Side-chain swaps in a minibinder against a cyanobacterial NIL domain

Target, a NIL domain-containing protein from Cyanobacteriota: MQASTTDDNRLTQKRIRIRIPKQYHQDPVISRLISDYNLTVNITAAILGGNANGDGWFDLELRGTIANIRRSLDYLNELDLEIWNDAETDGW

Starting binder, 73 residues: QEFLRVPGSLNLSPGEDQREQAEAWAERVERKMVRRIREEFADDEEKRRRKLRSVKSKVEELRAIILGLLSSQ

In silico complex, binder last:
């Protein structure tokens, strides 16, 4: 579908859940979402599995332009993280 | 399965000090959960102490993970 720059510059929000294993704890993934994709990242929930192995789930709300959110999701999919995108009915 | 569900949210915006925001948020989370545990288990000192130790440990773990996902440390 042809998406104009104006349509992709609309502000929206997207909710995802990610599981961040321990080997990524020194990788500034969230900082990159903010600085490289100009997003506001809202951590709305953190669910820890009851041990210190880094087995935790984070609910993120990404706010930014449709274009930047799309690019950030491509970046996250390139990482070796578990990402759950159950909000695909939110317009994608 | 005792998951720690964090009360409140952490909003991180461009141009702000994300590390400062995350540390302030972790302190607020700990205070809220400590207060809730003290109120909910006011009549059971041993259970209250166990839950306070567990919550503080889990908030420390959460803080470390969030700080690691930010660029400041």
């Amino acid at each position: 579908m042809q998406a104009s720059t104006t349509d992709d510059n609309r502000l929206t929000q997207k909710r995802i859940r990610i599981r961040i294993p321990k080997q990524y704890h020194q990788d500034p993934v969230i900082s990159r979402l903010i600085s490289d994709y100009n997003l506001t990242v809202n951590i709305t929930a953190a669910i820890l599995g009851g041990n210190a192995n880094g087995d935790g789930w984070f609910d993120l709300e990404l706010r930014g332009t449709i274009a930047n959110i799309r690019r950030s999701l491509d970046y996250l999919n390139e990482l070796d993280l578990e990402i759950w995108n159950d909000a695909e009915t939110d317009g994608w | 399965q005792e998951f720690l569900r964090v009360p409140g949210s952490l909003n991180l915006s461009p141009g702000e000090d994300q590390r400062e925001q995350a540390e302030a948020w972790a302190e607020r989370v700990e205070r809220k959960m400590v207060r809730r545990i003290r109120e909910e288990f006011a009549d059971d000192e041993e259970k209250r102490r166990r839950k306070l130790r567990s919550v503080k440990s889990k908030v420390e773990e959460l803080r470390a993970i969030i700080l690691g996902l930010l660029s400041s440390q």

The site includes a target strand running from Thr40 to Leu48, nearby Ile20 and Phe58, and helical residues such as His25, Ile30 and Ile34. Nothing here is measured: all structures and effects on binding are computed predictions. Each variant is compared with the template, the best design so far. Residues are the binder's unless marked as the target's.

1. Problem: Loop residue Ser71 grazes target Pro28 and Ser31. Is swapping serine 71 to asparagine likely to hurt the interaction? Solution: No, predicted binding stays about the same, and the template stands. Asn71 brushes only target Pro28, suggesting that this peripheral side chain contributes little.

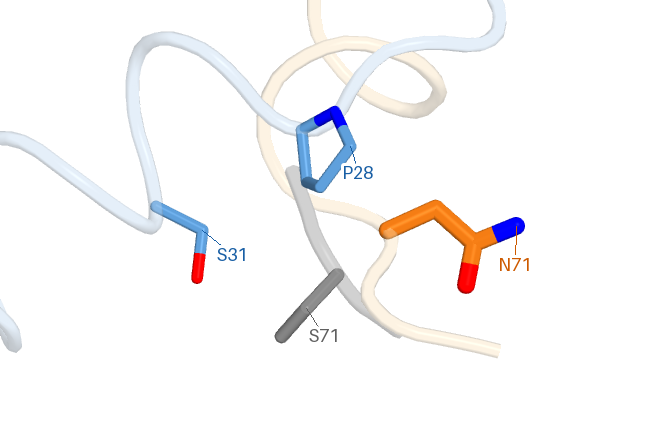
Serine 71 to asparagine near target Pro28 and Ser31, with the old side chain gray, the new one orange and target residues blue. Each close-up shows one of several predicted models, with close polar atoms joined by dashes; the text counts only contacts that most of the models share.

2. Problem: Ser9 hydrogen-bonds to target Asn42, Leu10 pairs its backbone with target Ile43, and Leu69 rests against target Ile20 and Ile30. Is binding diminished when serine 9, leucine 10 and leucine 69 all change to tyrosine? Solution: Yes, predicted binding falls sharply, and no reliable pose emerges. Three large rings may crowd the interface, though none can be blamed individually.

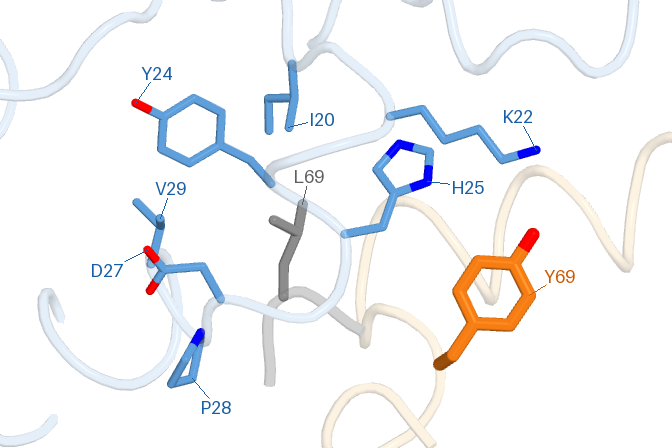
Leucine 69 to tyrosine, overlaid on the template's pose, near target Ile20, Tyr24 and His25.

3. Problem: Ile66, in the second helix, lies against target Phe58. Gain, loss or no change from isoleucine 66 to phenylalanine? Solution: A predicted loss. The ring reaches target Ile43 as well as Phe58, so added contact does not guarantee improvement. It may be too bulky for the space.

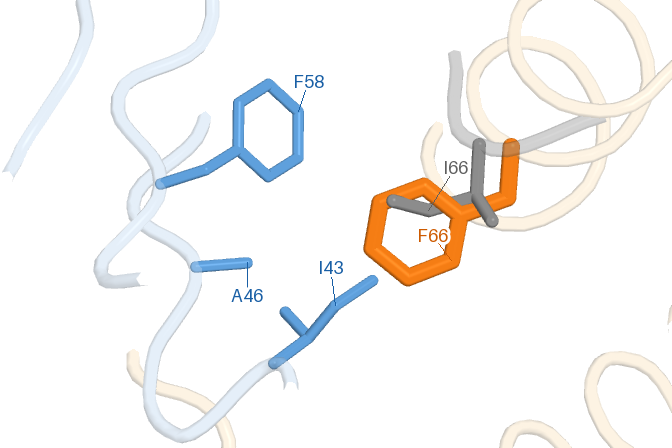
Isoleucine 66 to phenylalanine beside target Ile43, Ala46 and Phe58.

4. Problem: Phe3 meets target Ile47, Leu12 and Pro14 both touch target Ile34, and Leu12 pairs with the backbone of target Val41. Are phenylalanine 3 to leucine, leucine 12 to glycine and proline 14 to arginine likely to hurt together? Solution: Yes, modelled binding weakens and the pose becomes uncertain. Glycine could cost both hydrophobic contact and strand stability, but its effect is not isolated.

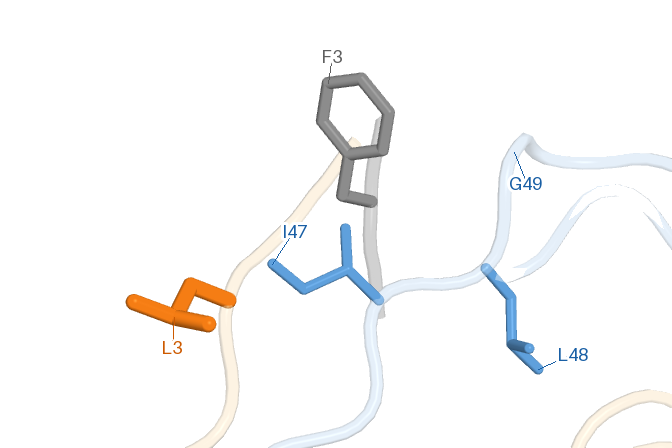
Phenylalanine 3 to leucine, overlaid on the template's pose, near target Ile47, Leu48 and Gly49.

5. Problem: Leu10 meets target Ile43 through both backbone and side chain. Is binding diminished by leucine 10 to phenylalanine alone? Solution: Yes, it is predicted to weaken, and the binder cannot be placed reliably. A rigid ring probably fits here less well than leucine.

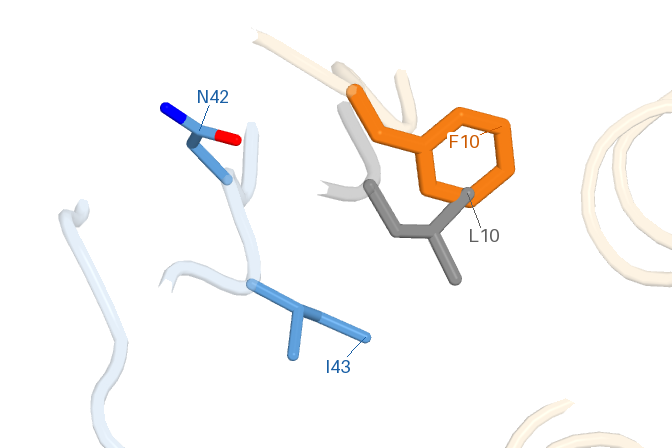
Leucine 10 to phenylalanine beside target Asn42 and Ile43.

6. Problem: Leu4, in the first strand, only skims target Ala46, Ile47 and Leu48. Gain, loss or no change from leucine 4 to glycine? Solution: A computed loss. Only a faint touch on target Leu48 disappears, which explains little. Glycine's flexibility may loosen the strand.

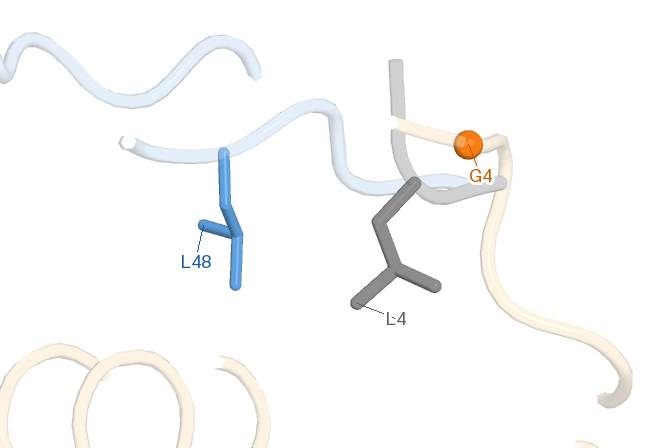
Leucine 4 to glycine near target Leu48.

7. Problem: Leu4 and Lys58 graze target Leu48, while Leu69 sits against target Ile20 and Ile30. Are leucine 4 to phenylalanine, lysine 58 to phenylalanine and leucine 69 to isoleucine likely to hurt? Solution: Yes, expected binding drops, with no dependable pose. All three new residues are hydrophobic, so shape may be the difficulty, but the culprit is unresolved.

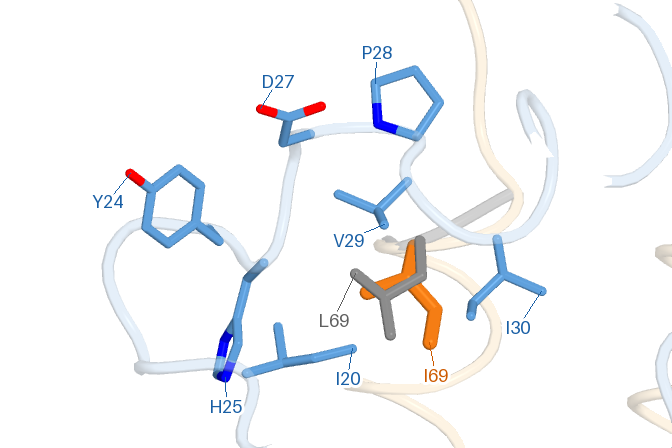
Leucine 69 to isoleucine near target Ile20, Val29 and Ile30.

8. Problem: Pro7, in the first strand, makes no lasting contact with the target. Is binding diminished by proline 7 to arginine? Solution: No, predicted binding is greatly enhanced, and this variant becomes the template. Arg7 merely brushes target Thr44 and Ala45, but its neighbors Val6 and Gly8 gain backbone hydrogen bonds to target Ala46 and Thr44. Arg5 replaces Phe3 against target Ile47. Proline lacks an amide hydrogen and restricts the backbone, so removing it probably lets the strands pair.

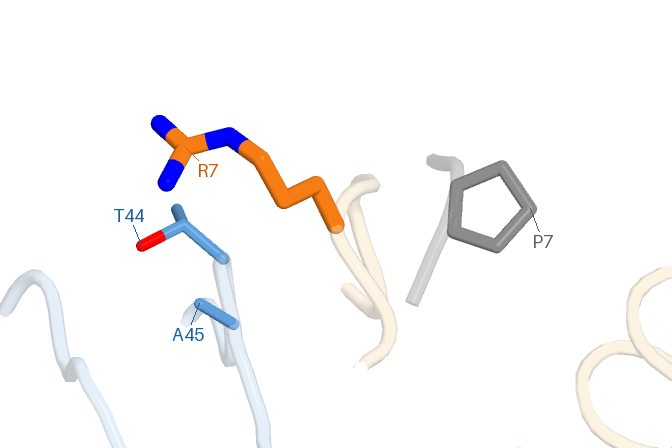
Proline 7 to arginine beside target Thr44 and Ala45.

9. Problem: Arg5 lies on target Ile47, Lys58 hydrogen-bonds to the backbone of target Gly49, and Leu69 contacts target Ile20, Ile30 and Phe58. Gain, loss or no change from arginine 5 to tyrosine, lysine 58 to glutamine and leucine 69 to valine? Solution: A large predicted loss. Tyr5 keeps its contact, but Gln58 drops the hydrogen bond and Val69 falls short of target Phe58. The shorter side chains may share responsibility.

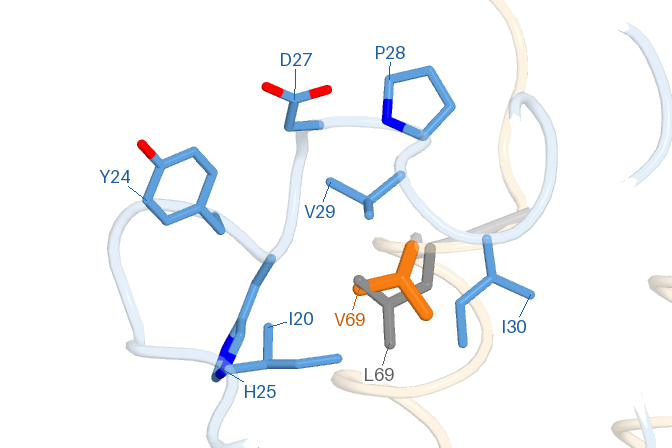
Leucine 69 to valine near target Ile20, Val29 and Ile30.

10. Problem: Leu10, Lys58 and Leu70 engage target Ile43, Gly49 and Ile30, respectively. Are leucine 10 to asparagine, lysine 58 to tyrosine and leucine 70 to threonine likely to hurt? Solution: Yes, badly, according to the prediction. The binder shifts, with Tyr58 on target Leu48 and Thr70 on target His25. Asn10 loses target Ile43, and strand pairing frays at Leu4 and Gly8. Polar replacements plausibly suit these hydrophobic patches poorly.

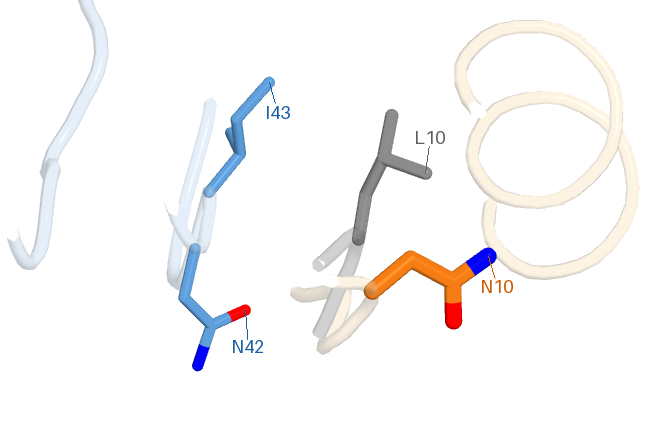
Leucine 10 to asparagine beside target Asn42 and Ile43.

11. Problem: Gly8 pairs with target Thr44, Ser13 skims target Ile34 and Thr40, and Leu62 contacts target Ala46 and Phe58. Is binding diminished by glycine 8 to asparagine, serine 13 to glycine and leucine 62 to phenylalanine? Solution: Yes, computed binding is much weaker. Asn8 loses the pairing, Gly13 barely engages, and Phe62 trades target Phe58 for Leu48. The ring may disturb the helix's seating, though the causes cannot be separated.

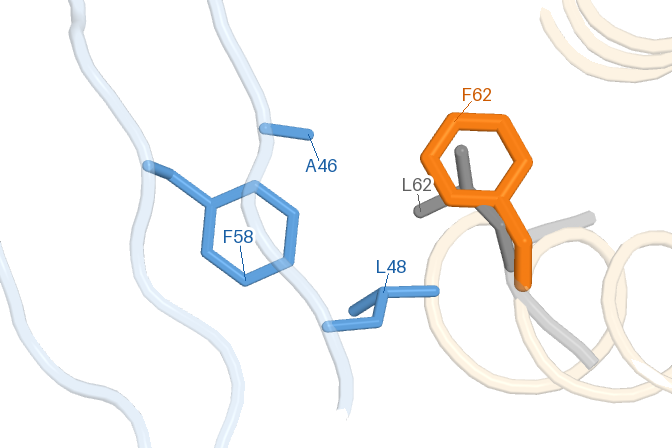
Leucine 62 to phenylalanine among target Ala46, Leu48 and Phe58.

12. Problem: Gly8 pairs with target Thr44, Glu61 rests on target Leu48, and Ser71 grazes target Pro28 and Ser31. Gain, loss or no change from glycine 8 to methionine, glutamate 61 to arginine and serine 71 to alanine? Solution: A predicted gain, and all three swaps enter the template. Arg61 and Ala71 keep the old contacts while Met8 loses the pairing, so contacts do not explain it. Methionine might steady the strand, or arginine might suit this acidic target.

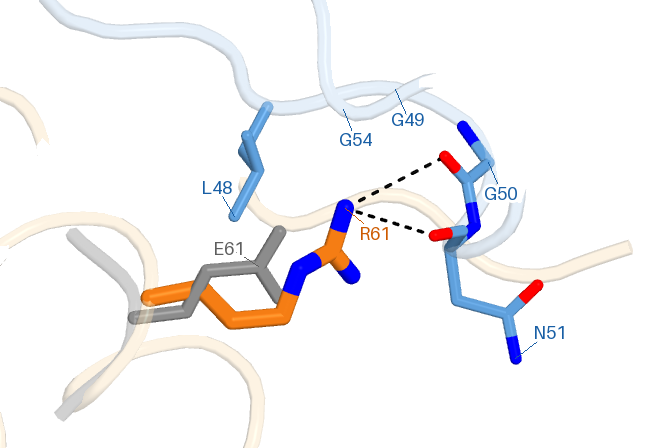
Glutamate 61 to arginine near target Leu48, Gly49 and Asn51.

13. Problem: Leu62 and Ile65 share target Phe58, and Leu70 touches target Ile30. Are leucine 62 to tyrosine, isoleucine 65 to proline and leucine 70 to valine likely to hurt? Solution: Yes, modelled binding suffers greatly. Tyr62 hydrogen-bonds to the backbone of target Ile47 and Pro65 reaches target Ile20 and Ile30, but Val70, Arg61 and Ile66 lose their contacts. Proline may distort the helix, perhaps compounded by tyrosine's bulk.

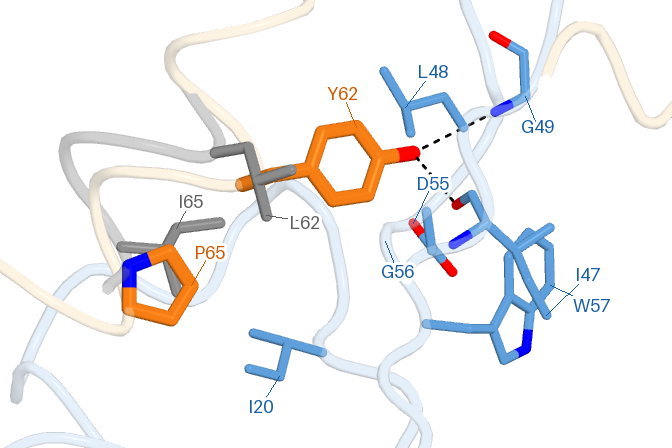
Isoleucine 65 to proline and leucine 62 to tyrosine near target Ile20, Ile47 and Leu48, with the old binder overlaid on the new pose.

14. Problem: Phe3 now lies on target Gly49, Pro14 meets target Ile34, Asn38 and Leu39, and Gln18 touches target Ile34. Is binding diminished by phenylalanine 3 to proline, proline 14 to lysine and glutamine 18 to histidine? Solution: No, it is predicted to improve, and this variant becomes the template. Pro3 and Lys14 only graze the target, while His18 keeps its contact. Ser9 loses its hydrogen bond, but Met8, Ser13 and Ala71 gain bonds to target Thr44, Thr40 and Ser31. The chain may settle better, with no single swap clearly responsible.

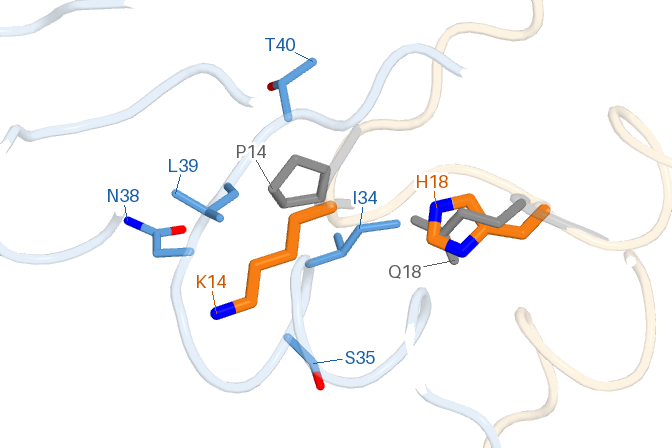
Proline 14 to lysine and glutamine 18 to histidine near target Ile34, Ser35 and Asn38.

15. Problem: Pro3 skims target Ile47 through Gly50, Asn11 lies against target Asn42, and Ser13 hydrogen-bonds to target Thr40. Gain, loss or no change from proline 3 to glutamate, asparagine 11 to valine and serine 13 to threonine? Solution: No appreciable predicted change, so the template stands. Glu3 rests on target Ile47, Val11 keeps its contact, and Thr13 loses the hydrogen bond. These positions may be tolerant, or small effects may cancel.

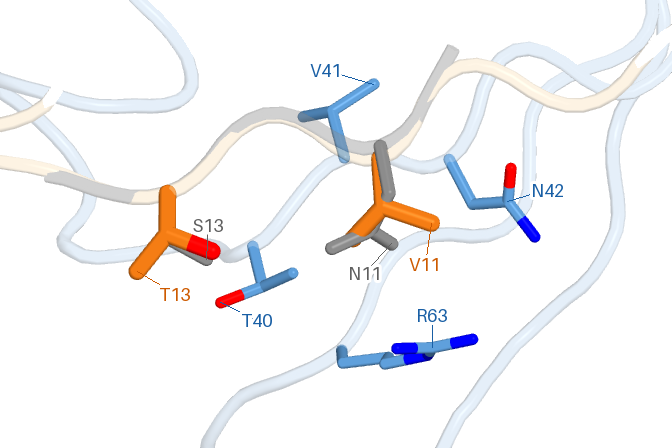
Asparagine 11 to valine and serine 13 to threonine near target Thr40, Val41 and Asn42.

16. Problem: Glu2 has no stable target contact, Leu10 engages target Asn42 and Ile43, and Lys14 brushes target Ile34. Are glutamate 2 to glutamine, leucine 10 to tyrosine and lysine 14 to isoleucine likely to hurt? Solution: Yes, expected binding falls steeply. Gln2 stays free and Tyr10 keeps leucine's contacts, but Ile14 takes over target Ile34 from His18, and Ser13 and Ala71 lose hydrogen bonds. Variant 5 makes the ring at position 10 a suspect, without proving it.

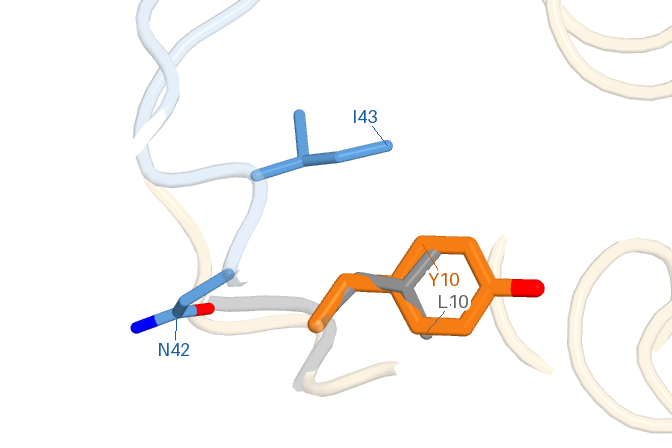
Leucine 10 to tyrosine beside target Asn42 and Ile43.

17. Problem: Asn11, in the second strand, rests on target Asn42. Is binding diminished by asparagine 11 to proline? Solution: No, predicted binding is essentially undiminished, and the template stays. Pro11 preserves the contact. The flanking Leu10 and Leu12 supply the backbone pairing, which may be why proline is tolerated.

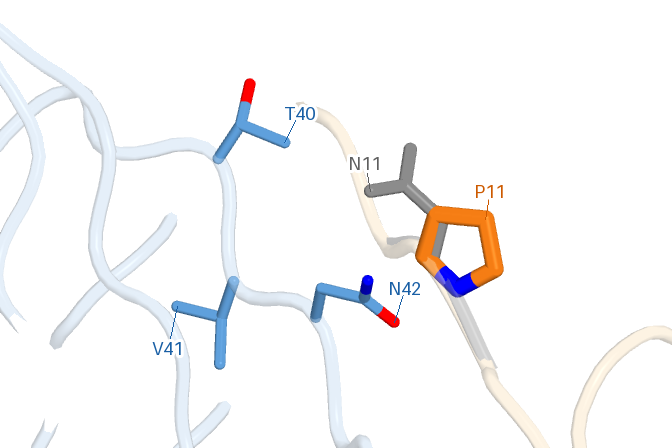
Asparagine 11 to proline beside target Thr40, Val41 and Asn42.

18. Problem: Ser13 hydrogen-bonds to target Thr40. Gain, loss or no change from serine 13 to threonine alone? Solution: Little computed change, and the swap is not kept. The bond disappears, while Lys14 settles on target Ile34 and Arg61 bonds to the backbone of target Gly54. The lost bond appears dispensable or compensated.

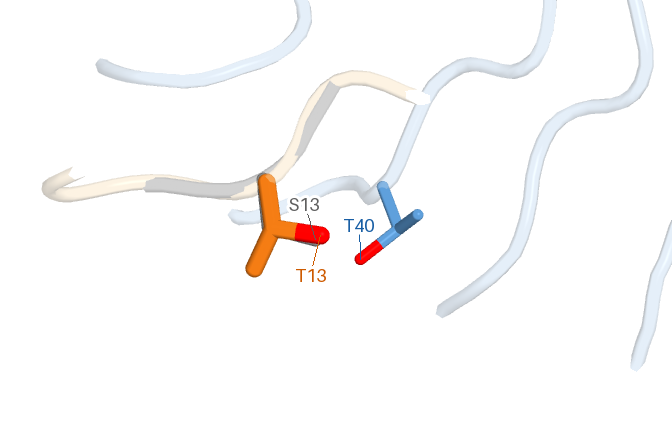
Serine 13 to threonine beside target Thr40.

The best design is variant 14, which also carries the swaps from variants 8 and 12. It has a confidently modelled interface and is predicted to bind far better than the starting binder.

Final sequence: QEPLRVRMSLNLSKGEDHREQAEAWAERVERKMVRRIREEFADDEEKRRRKLRSVKSKVERLRAIILGLLASQ

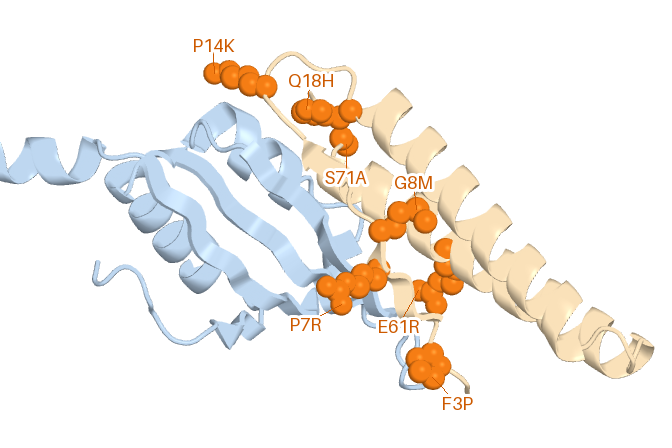
The final complex, with the target pale blue, the binder pale orange and side chains that differ from the start as orange spheres.

The predictions favor a binder that pairs along the target's strand, with backbones at positions 4, 6, 8, 10 and 12 bonding to target Leu48, Ala46, Thr44, Ile43 and Val41. They favor arginine over proline at 7 and leucine over glycine at 4.

They also favor aliphatic side chains on the hydrophobic surface: Leu10 on target Ile43, Leu12 on target Ile34, Leu62, Ile65 and Ile66 around target Phe58, and Leu69 and Leu70 on target Ile30. Positions 11, 13 and 71 appear more forgiving. The clearest substitution to avoid is phenylalanine at 10 or 66. Rings at 62 or 69, smaller residues at 12, 69 or 70, and proline at 65 also look unfavorable, although each appears only in combination with other swaps.